Nanobody binding to a DUF4376 domain-containing protein from Prevotellaceae

A lysine, with its long nonpolar stem and charged tip, stands among leucines and a methionine on a helical face of the target, a DUF4376 domain-containing protein from Prevotellaceae. Nearby strand and loop residues complete the site. The binder is a 118-residue nanobody, numbered sequentially along its chain rather than by an antibody scheme. All structures and binding outcomes here come from computation, and none has been measured.

Target sequence: MITQYRKGDNIYNGSYIITDTNTTILNPTHDILIKNGYKVEEIQEDTLEQAIAEKIATIKAYDNSDNVNSFLLNGVAVWIDREDRIGTRRAIELDIEAGNEVSEIWLQGMMLKVNSQLALKLLDMVEHYAFTAYNITQRHIHNIKQLTTIEEVNKYDYTQGYPKKLELNT

Starting binder sequence: QVQLQESGGGLVQPGGSLRLSCIASGRTDSIFLMGWFRQVPGKERTFVSGIFVQNDDTYYVNSVKGRFTISRDRAKNTVYLQMNSLKPEDTAVYYCAAFEGITTPDYWGQGTQVTVSS

Structure prediction before any mutation:
Amino acid sequence: MITQYRKGDNIYNGSYIITDTNTTILNPTHDILIKNGYKVEEIQEDTLEQAIAEKIATIKAYDNSDNVNSFLLNGVAVWIDREDRIGTRRAIELDIEAGNEVSEIWLQGMMLKVNSQLALKLLDMVEHYAFTAYNITQRHIHNIKQLTTIEEVNKYDYTQGYPKKLELNT
Amino acid sequence: QVQLQESGGGLVQPGGSLRLSCIASGRTDSIFLMGWFRQVPGKERTFVSGIFVQNDDTYYVNSVKGRFTISRDRAKNTVYLQMNSLKPEDTAVYYCAAFEGITTPDYWGQGTQVTVSS
Repeated sequence: MITQYRKGDNIYNGSYIITDTNTTILNPTHDILIKNGYKVEEIQEDTLEQAIAEKIATIKAYDNSDNVNSFLLNGVAVWIDREDRIGTRRAIELDIEAGNEVSEIWLQGMMLKVNSQLALKLLDMVEHYAFTAYNITQRHIHNIKQLTTIEEVNKYDYTQGYPKKLELNT
Repeated sequence: QVQLQESGGGLVQPGGSLRLSCIASGRTDSIFLMGWFRQVPGKERTFVSGIFVQNDDTYYVNSVKGRFTISRDRAKNTVYLQMNSLKPEDTAVYYCAAFEGITTPDYWGQGTQVTVSS
């Protein structure tokens, strides 16, 4: 929160004013500003810590979105989150132990019959993508925390460095 | 259409080696994965090994891991299966397969017989 002085459309520059009689007053006091028609305003100003926190929240939202947490199946963005990947992997391993060459996998309401060994490999590819993306997000957060100006924080491009999307078709 | 042609099968003693080849021809630009399956009479085809076309990443069933090696020659559109330390249990018809998608193979070769016997 900072204080500023306004007269119509003019904001006091912090240094001097020019009066209605064309006199320059250097470093005017509060009282001088009020006498010359300035009004006090309270303006909320971002701090560096606030800018960093907001940027980190934005990056976390980006990481949780289809921009990062997705792969393309027939050109459509889909995802299977970590807990579901773990359970699905175990189920496929049990299919293999039972001698089943094909596993039934449900993905966002769609049933896929996939060769069981290929399904394990595909899960490994998704897991590696997810791990790589997570590490990129953590690097962005680390880098943002090292910035020393609000301008640097606002200019930081957190969309860079993410791994290429997996593109799969049925 | 993609055509797959296997070669390199034959009769070998236990502990021996064979190298299978699979030449892909036709419209191969949509192939995402190539691999090998094998079939014993009266049973369905089972996966042996696969290779991703884009990056040559490979995978194997546990029963052949360390003994079989899949590889590819991009210039010749040819996939190889080097089979070492062969066992009688490896006796089967070996099929080359090509996947355009992740579900099931879209194309099959005619098969090549591998027999491991004393």

In the starting model, the binder's CDR2 lies across target Gln117, Leu118, Lys121 and Met125. CDR1 meets target Leu118 and Leu168, while CDR3 reaches Asn115, Leu118, Leu122 and the tail from Leu168 to Thr170. Framework residues Thr46, Phe47 and Val61 meet target Glu101 or Gln117. Each round mutates the template, meaning the best design so far, and is compared with it.

Round 1 makes Ile102Leu in CDR3, which is predicted to leave the binder far less able to bind the target. Ile102 rests against target Leu122 and Leu168 and forms a main-chain hydrogen bond with Asn169. The variant cannot be placed reliably on the target. Leucine is just as hydrophobic but branches farther from the backbone, so shape may matter here. The mutation is dropped.

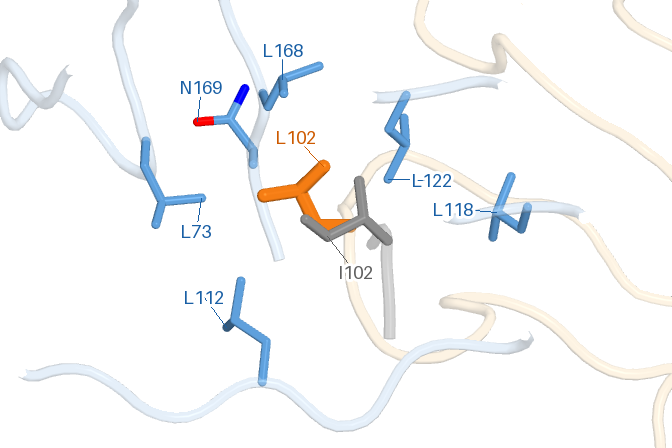
Binder Ile102Leu near target Leu122, Leu168 and Asn169, with the old side chain in gray, the new one in orange and target residues in blue. In every panel, a dashed line is a polar contact in that particular model; some don't hold up in repeat predictions, and the text doesn't count them.

Round 2 makes Thr103Gln in CDR3, which according to the structural model increases binding. Thr103 touches target Thr170 and shares a main-chain hydrogen bond with Asn115. Gln103 instead lies along target strand residues Leu112 and Lys113 and hydrogen-bonds to the Lys113 backbone. Its longer arm and amide tip probably suit the exposed strand edge. This variant becomes the template.

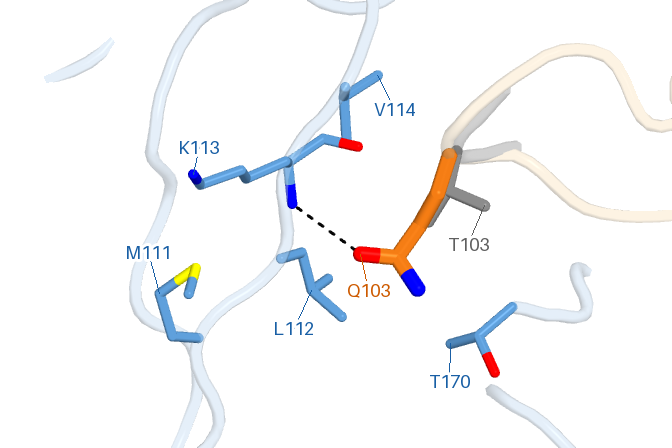
Binder Thr103Gln beside target Leu112, Lys113 and Thr170.

Round 3 makes Ile102Leu on this template, and the binder is expected to bind much less strongly. Ile102 has the same target partners as before, and again the leucine variant finds no dependable placement. The neighboring glutamine does not appear to compensate, so isoleucine stays.

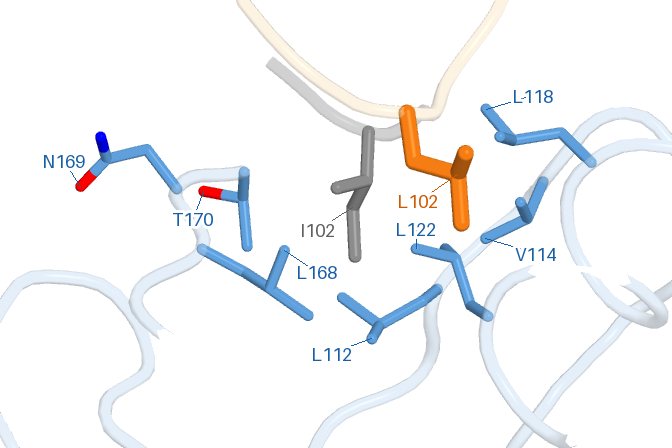
Binder Ile102Leu, laid onto the template's pose, near target Leu122, Leu168 and Asn169.

Round 4 makes Phe52Gly in CDR2, and the modelled complex is likely far looser than with the template. The Phe52 ring covers target Lys121 and Met125, whereas the variant's position on the target is uncertain. Glycine removes that nonpolar cover and may also make the loop more flexible. The template is unchanged.

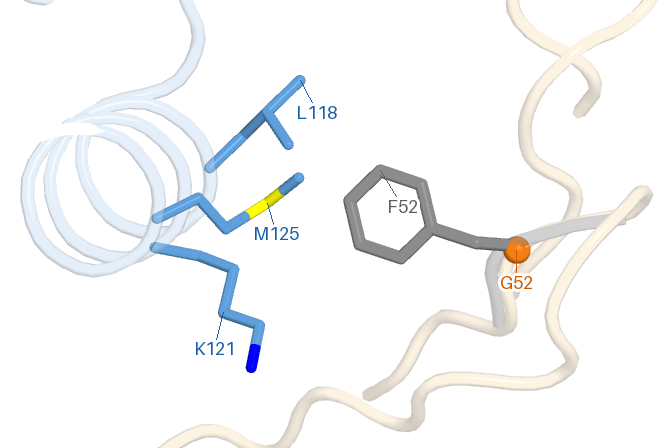
Binder Phe52Gly, laid onto the template's pose, near target Leu118, Lys121 and Met125.

Round 5 makes Phe52Gln, with which the binder is predicted to bind far more loosely. No trustworthy arrangement emerges to show what replaces the ring's contacts with target Lys121 and Met125. A flexible polar side chain is presumably a poor substitute for a flat hydrophobic one, and phenylalanine is kept.

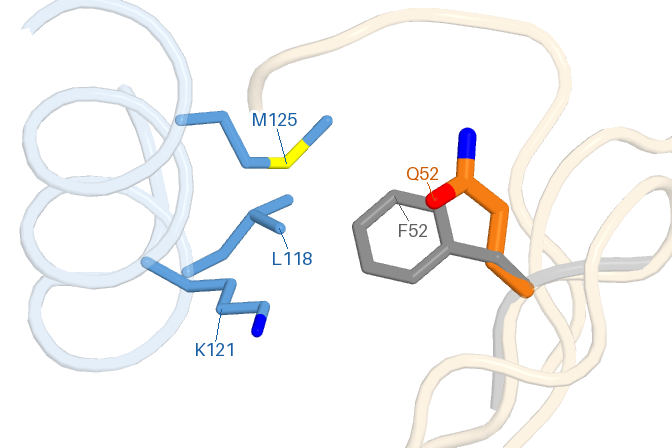
Binder Phe52Gln, laid onto the template's pose, near target Leu118, Lys121 and Met125.

Round 6 makes Tyr59Leu in CDR2, which is predicted to leave the binder better able to bind. Tyr59 spans target Gln117, Leu118 and Lys121, and Leu59 keeps the latter two. Elsewhere, binder Phe32 gains target Leu118 and Ile102 gains Val114, while Phe47 loses Gln117 and Phe99 loses Leu118. A smaller aliphatic side chain may let the binder settle more comfortably against the helix. Leu59 joins the template.

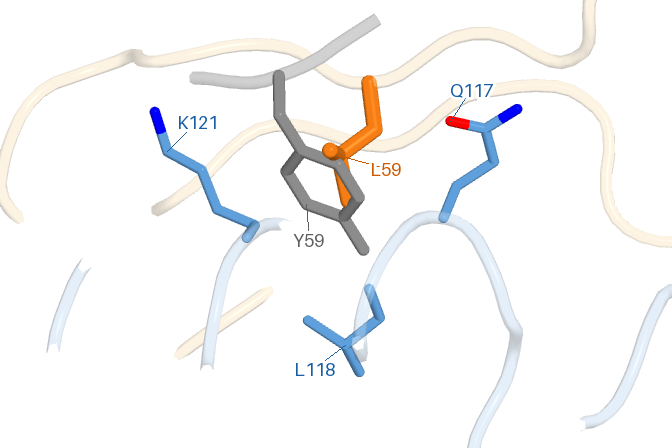
Binder Tyr59Leu beside target Gln117, Leu118 and Lys121.

Round 7 makes Ile102Leu with Leu59 in place, and according to the model this decreases binding. Here the variant can be placed. Leu102 keeps the main-chain bond to target Asn169 and lies against Leu168 and Asn169, but loses isoleucine's contacts with Val114 and Leu122. This suggests that isoleucine's branching fits the hydrophobic recess better, and it is retained.

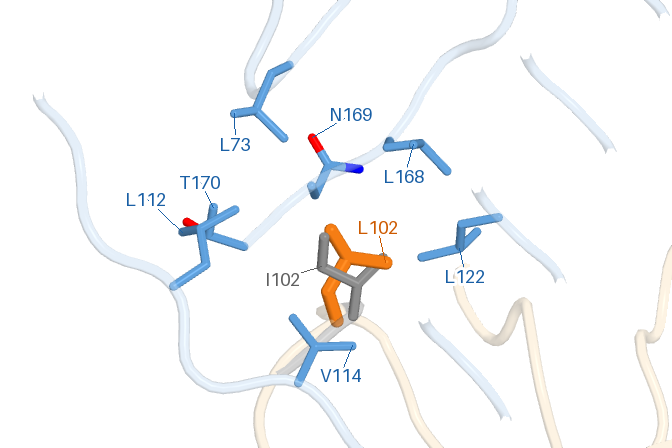
Binder Ile102Leu among target Val114, Leu122, Leu168 and Asn169.

Round 8 makes Thr58Val near the end of CDR2, and the binder is expected to bind with about the same strength. Neither residue makes lasting contact with the target, which probably explains why trading a hydroxyl for a methyl matters little. The template keeps threonine.

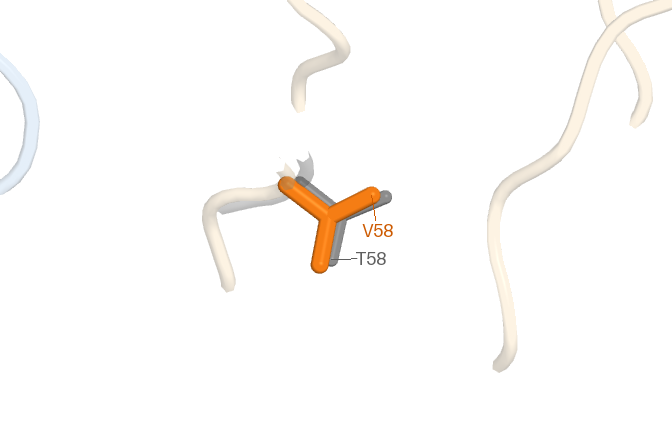
Binder Thr58Val, with no target residue close enough to be drawn.

Round 9 makes Gln103Asn, and the modelled complex is likely looser than with the template. Asn103 only grazes target Lys113, Val114, Asn115 and Thr170, giving up glutamine's hold on Leu112 and its bond to the Lys113 backbone. Binder Phe47 and Phe99 regain target Gln117 and Leu118, respectively, without making up the loss. The same amide on a shorter arm seems to fall short of the strand, so glutamine stays.

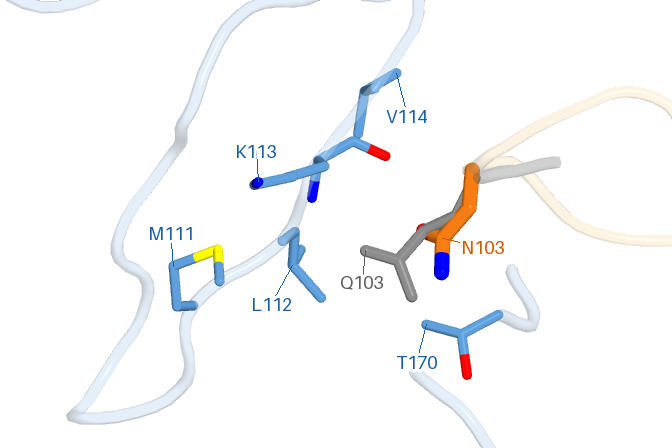
Binder Gln103Asn near target Leu112, Lys113, Val114 and Thr170.

Round 10 makes Leu59Ile, with which the binder is predicted to bind much as before. Ile59 keeps target Leu118 and Lys121 and adds Gln117. Branching appears to matter less on this surface than at position 102. Leucine remains in the template.

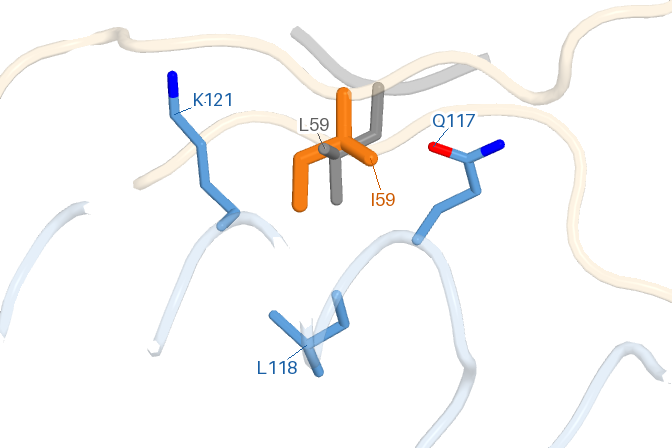
Binder Leu59Ile beside target Gln117, Leu118 and Lys121.

Round 11 combines Phe32Tyr in CDR1 with Ile102Thr, a pair predicted to leave the binder far less able to bind. In the template, Phe32 touches target Leu118 and Ile102 sits among Val114, Leu122 and Leu168. The variant has no reliable placement. Both mutations bring a hydroxyl toward nonpolar surface, which may be costly, but their effects cannot be separated. Neither is kept.

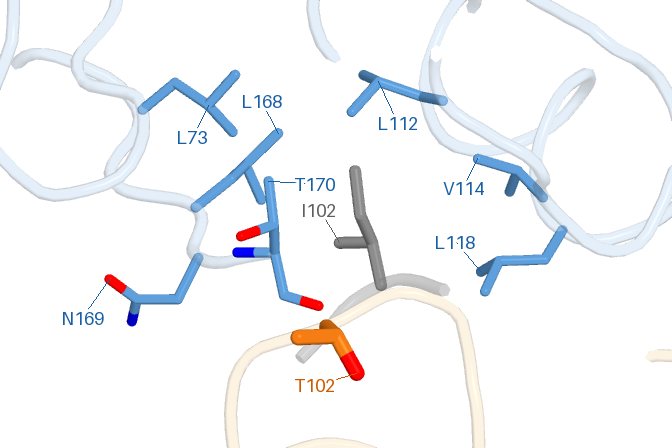
Binder Ile102Thr, laid onto the template's pose, near target Val114, Leu168 and Asn169.

Round 12 combines Phe32Arg with Asp57Tyr in CDR2, which according to the model greatly decreases binding. Phe32 meets target Leu118 and Asp57 forms a salt bridge with Lys121, but the variant's contacts are uncertain. Arginine would put a charge by a leucine, and tyrosine cannot form the salt bridge. Either or both could be responsible, and both are dropped.

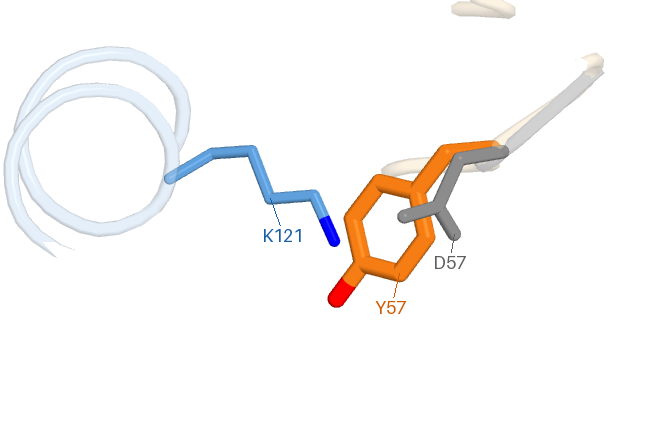
Binder Asp57Tyr, laid onto the template's pose, near target Lys121.

Round 13 makes Phe52Tyr, and the binder is expected to bind much less strongly. Tyr52 keeps the template's contacts with target Leu118 and Lys121 and adds Met125, while binder Leu33 loses Leu118. These contacts do not explain so large a drop, though the hydroxyl may be hard to accommodate on a nonpolar patch. Phenylalanine stays.

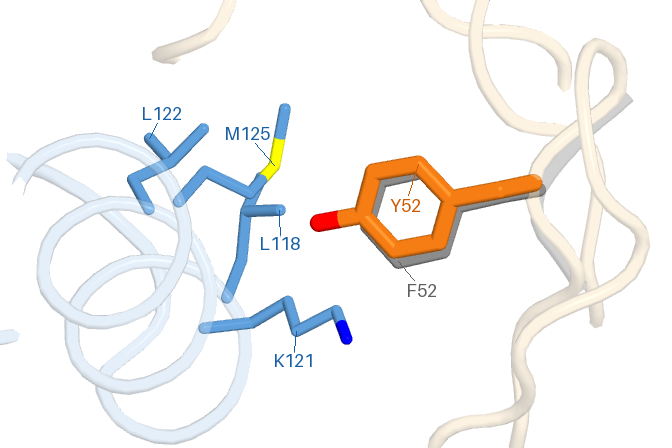
Binder Phe52Tyr beside target Leu118, Lys121 and Met125.

Round 14 makes Phe32Trp, and the modelled complex is likely far looser than with the template. Trp32 keeps target Leu118 and also reaches Leu122, so the contacts offer no clear explanation. The larger ring may crowd the interface. The mutation is not kept.

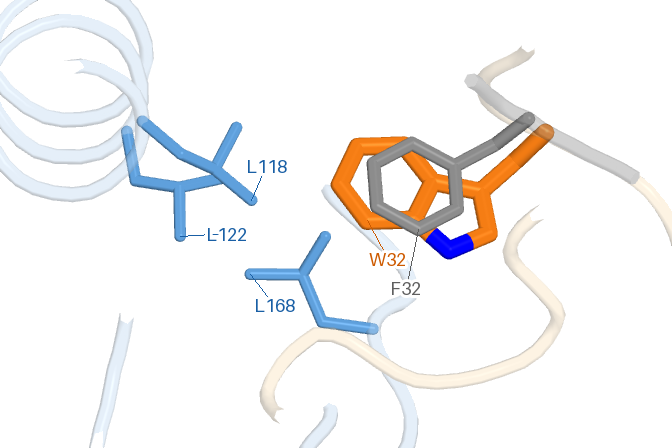
Binder Phe32Trp near target Leu118, Leu122 and Leu168.

Round 15 makes Leu59Met, with which the binder is predicted to bind about as tightly as before. Met59 adds target Gln117 to Leu118 and Lys121, while binder Ile102 loses Val114. The position seems to accept several medium-sized nonpolar side chains, and the template is unchanged.

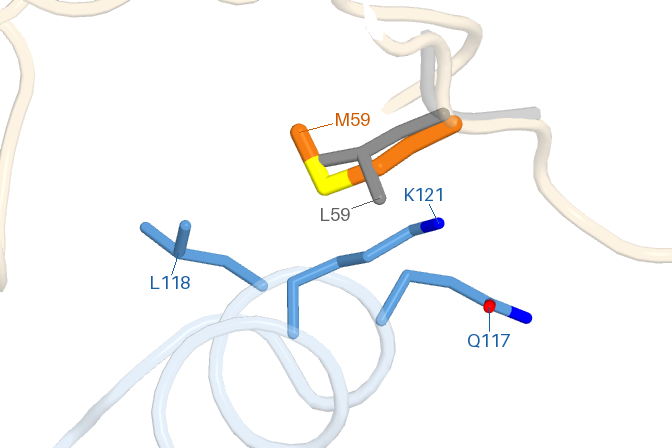
Binder Leu59Met beside target Gln117, Leu118 and Lys121.

Round 16 combines Leu33Phe in CDR1 with Gly101His in CDR3, a pair predicted to leave the binder better able to bind. Phe33 keeps leucine's contact with target Leu118, and His101 rests against Asn169 and Thr170, which glycine only brushes. Binder Phe47 gains target Gln117, Phe52 gains Leu122 and Phe99 gains Leu118, while Phe32 loses Leu118. The two rings may fill space at the helix and the polar tail, but neither can be credited alone. Both join the template.

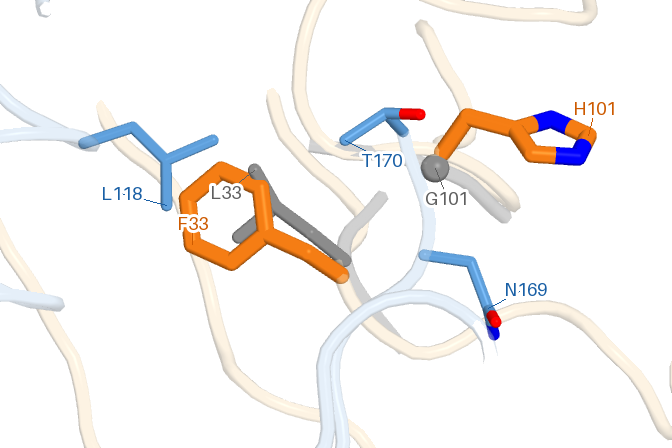
Binder Gly101His and Leu33Phe with target Leu118, Asn169 and Thr170.

This is the best design overall, carrying Leu33Phe, Tyr59Leu, Gly101His and Thr103Gln. It is predicted to bind far better than the starting nanobody, and its interface is modelled with confidence.

Final binder sequence: QVQLQESGGGLVQPGGSLRLSCIASGRTDSIFFMGWFRQVPGKERTFVSGIFVQNDDTLYVNSVKGRFTISRDRAKNTVYLQMNSLKPEDTAVYYCAAFEHIQTPDYWGQGTQVTVSS

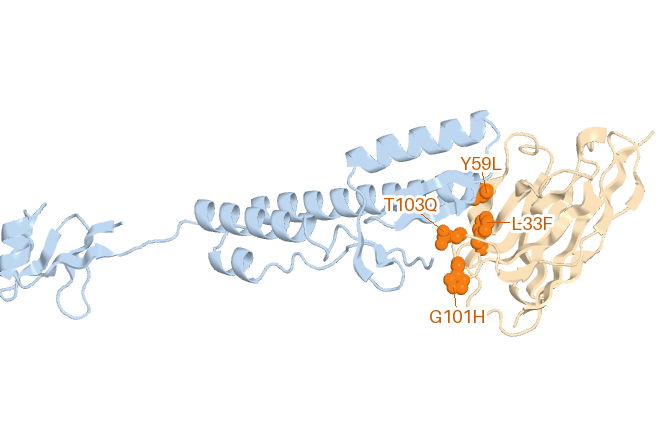
The whole final complex, with the target in pale blue, the binder in pale orange and side chains that differ from the start as orange spheres.

The predictions favor closely fitted nonpolar cover over target Leu118, Leu122, Met125 and the stem of Lys121. On the binder, that means phenylalanine at 52 and leucine, isoleucine or methionine at 59, with Phe33 and Phe99 also meeting target Leu118. In CDR3 they favor isoleucine at 102 for the recess between target Val114, Leu122 and Leu168, and glutamine at 103 to reach the Lys113 backbone. His101 against the target's tail is supported only together with Phe33. The Asp57 salt bridge to target Lys121 and the Phe47 backbone bond to Glu101 are present in both the starting and final models, though neither is tested alone.

The predictions disfavor glycine, glutamine or tyrosine at binder position 52, leucine at 102, shorter side chains at 103 and tryptophan at 32, as well as the pairs Phe32Tyr with Ile102Thr and Phe32Arg with Asp57Tyr. Even conservative swaps at 52 and 102 carry a predicted cost, so the exact side chain appears to matter more there than its general chemical class.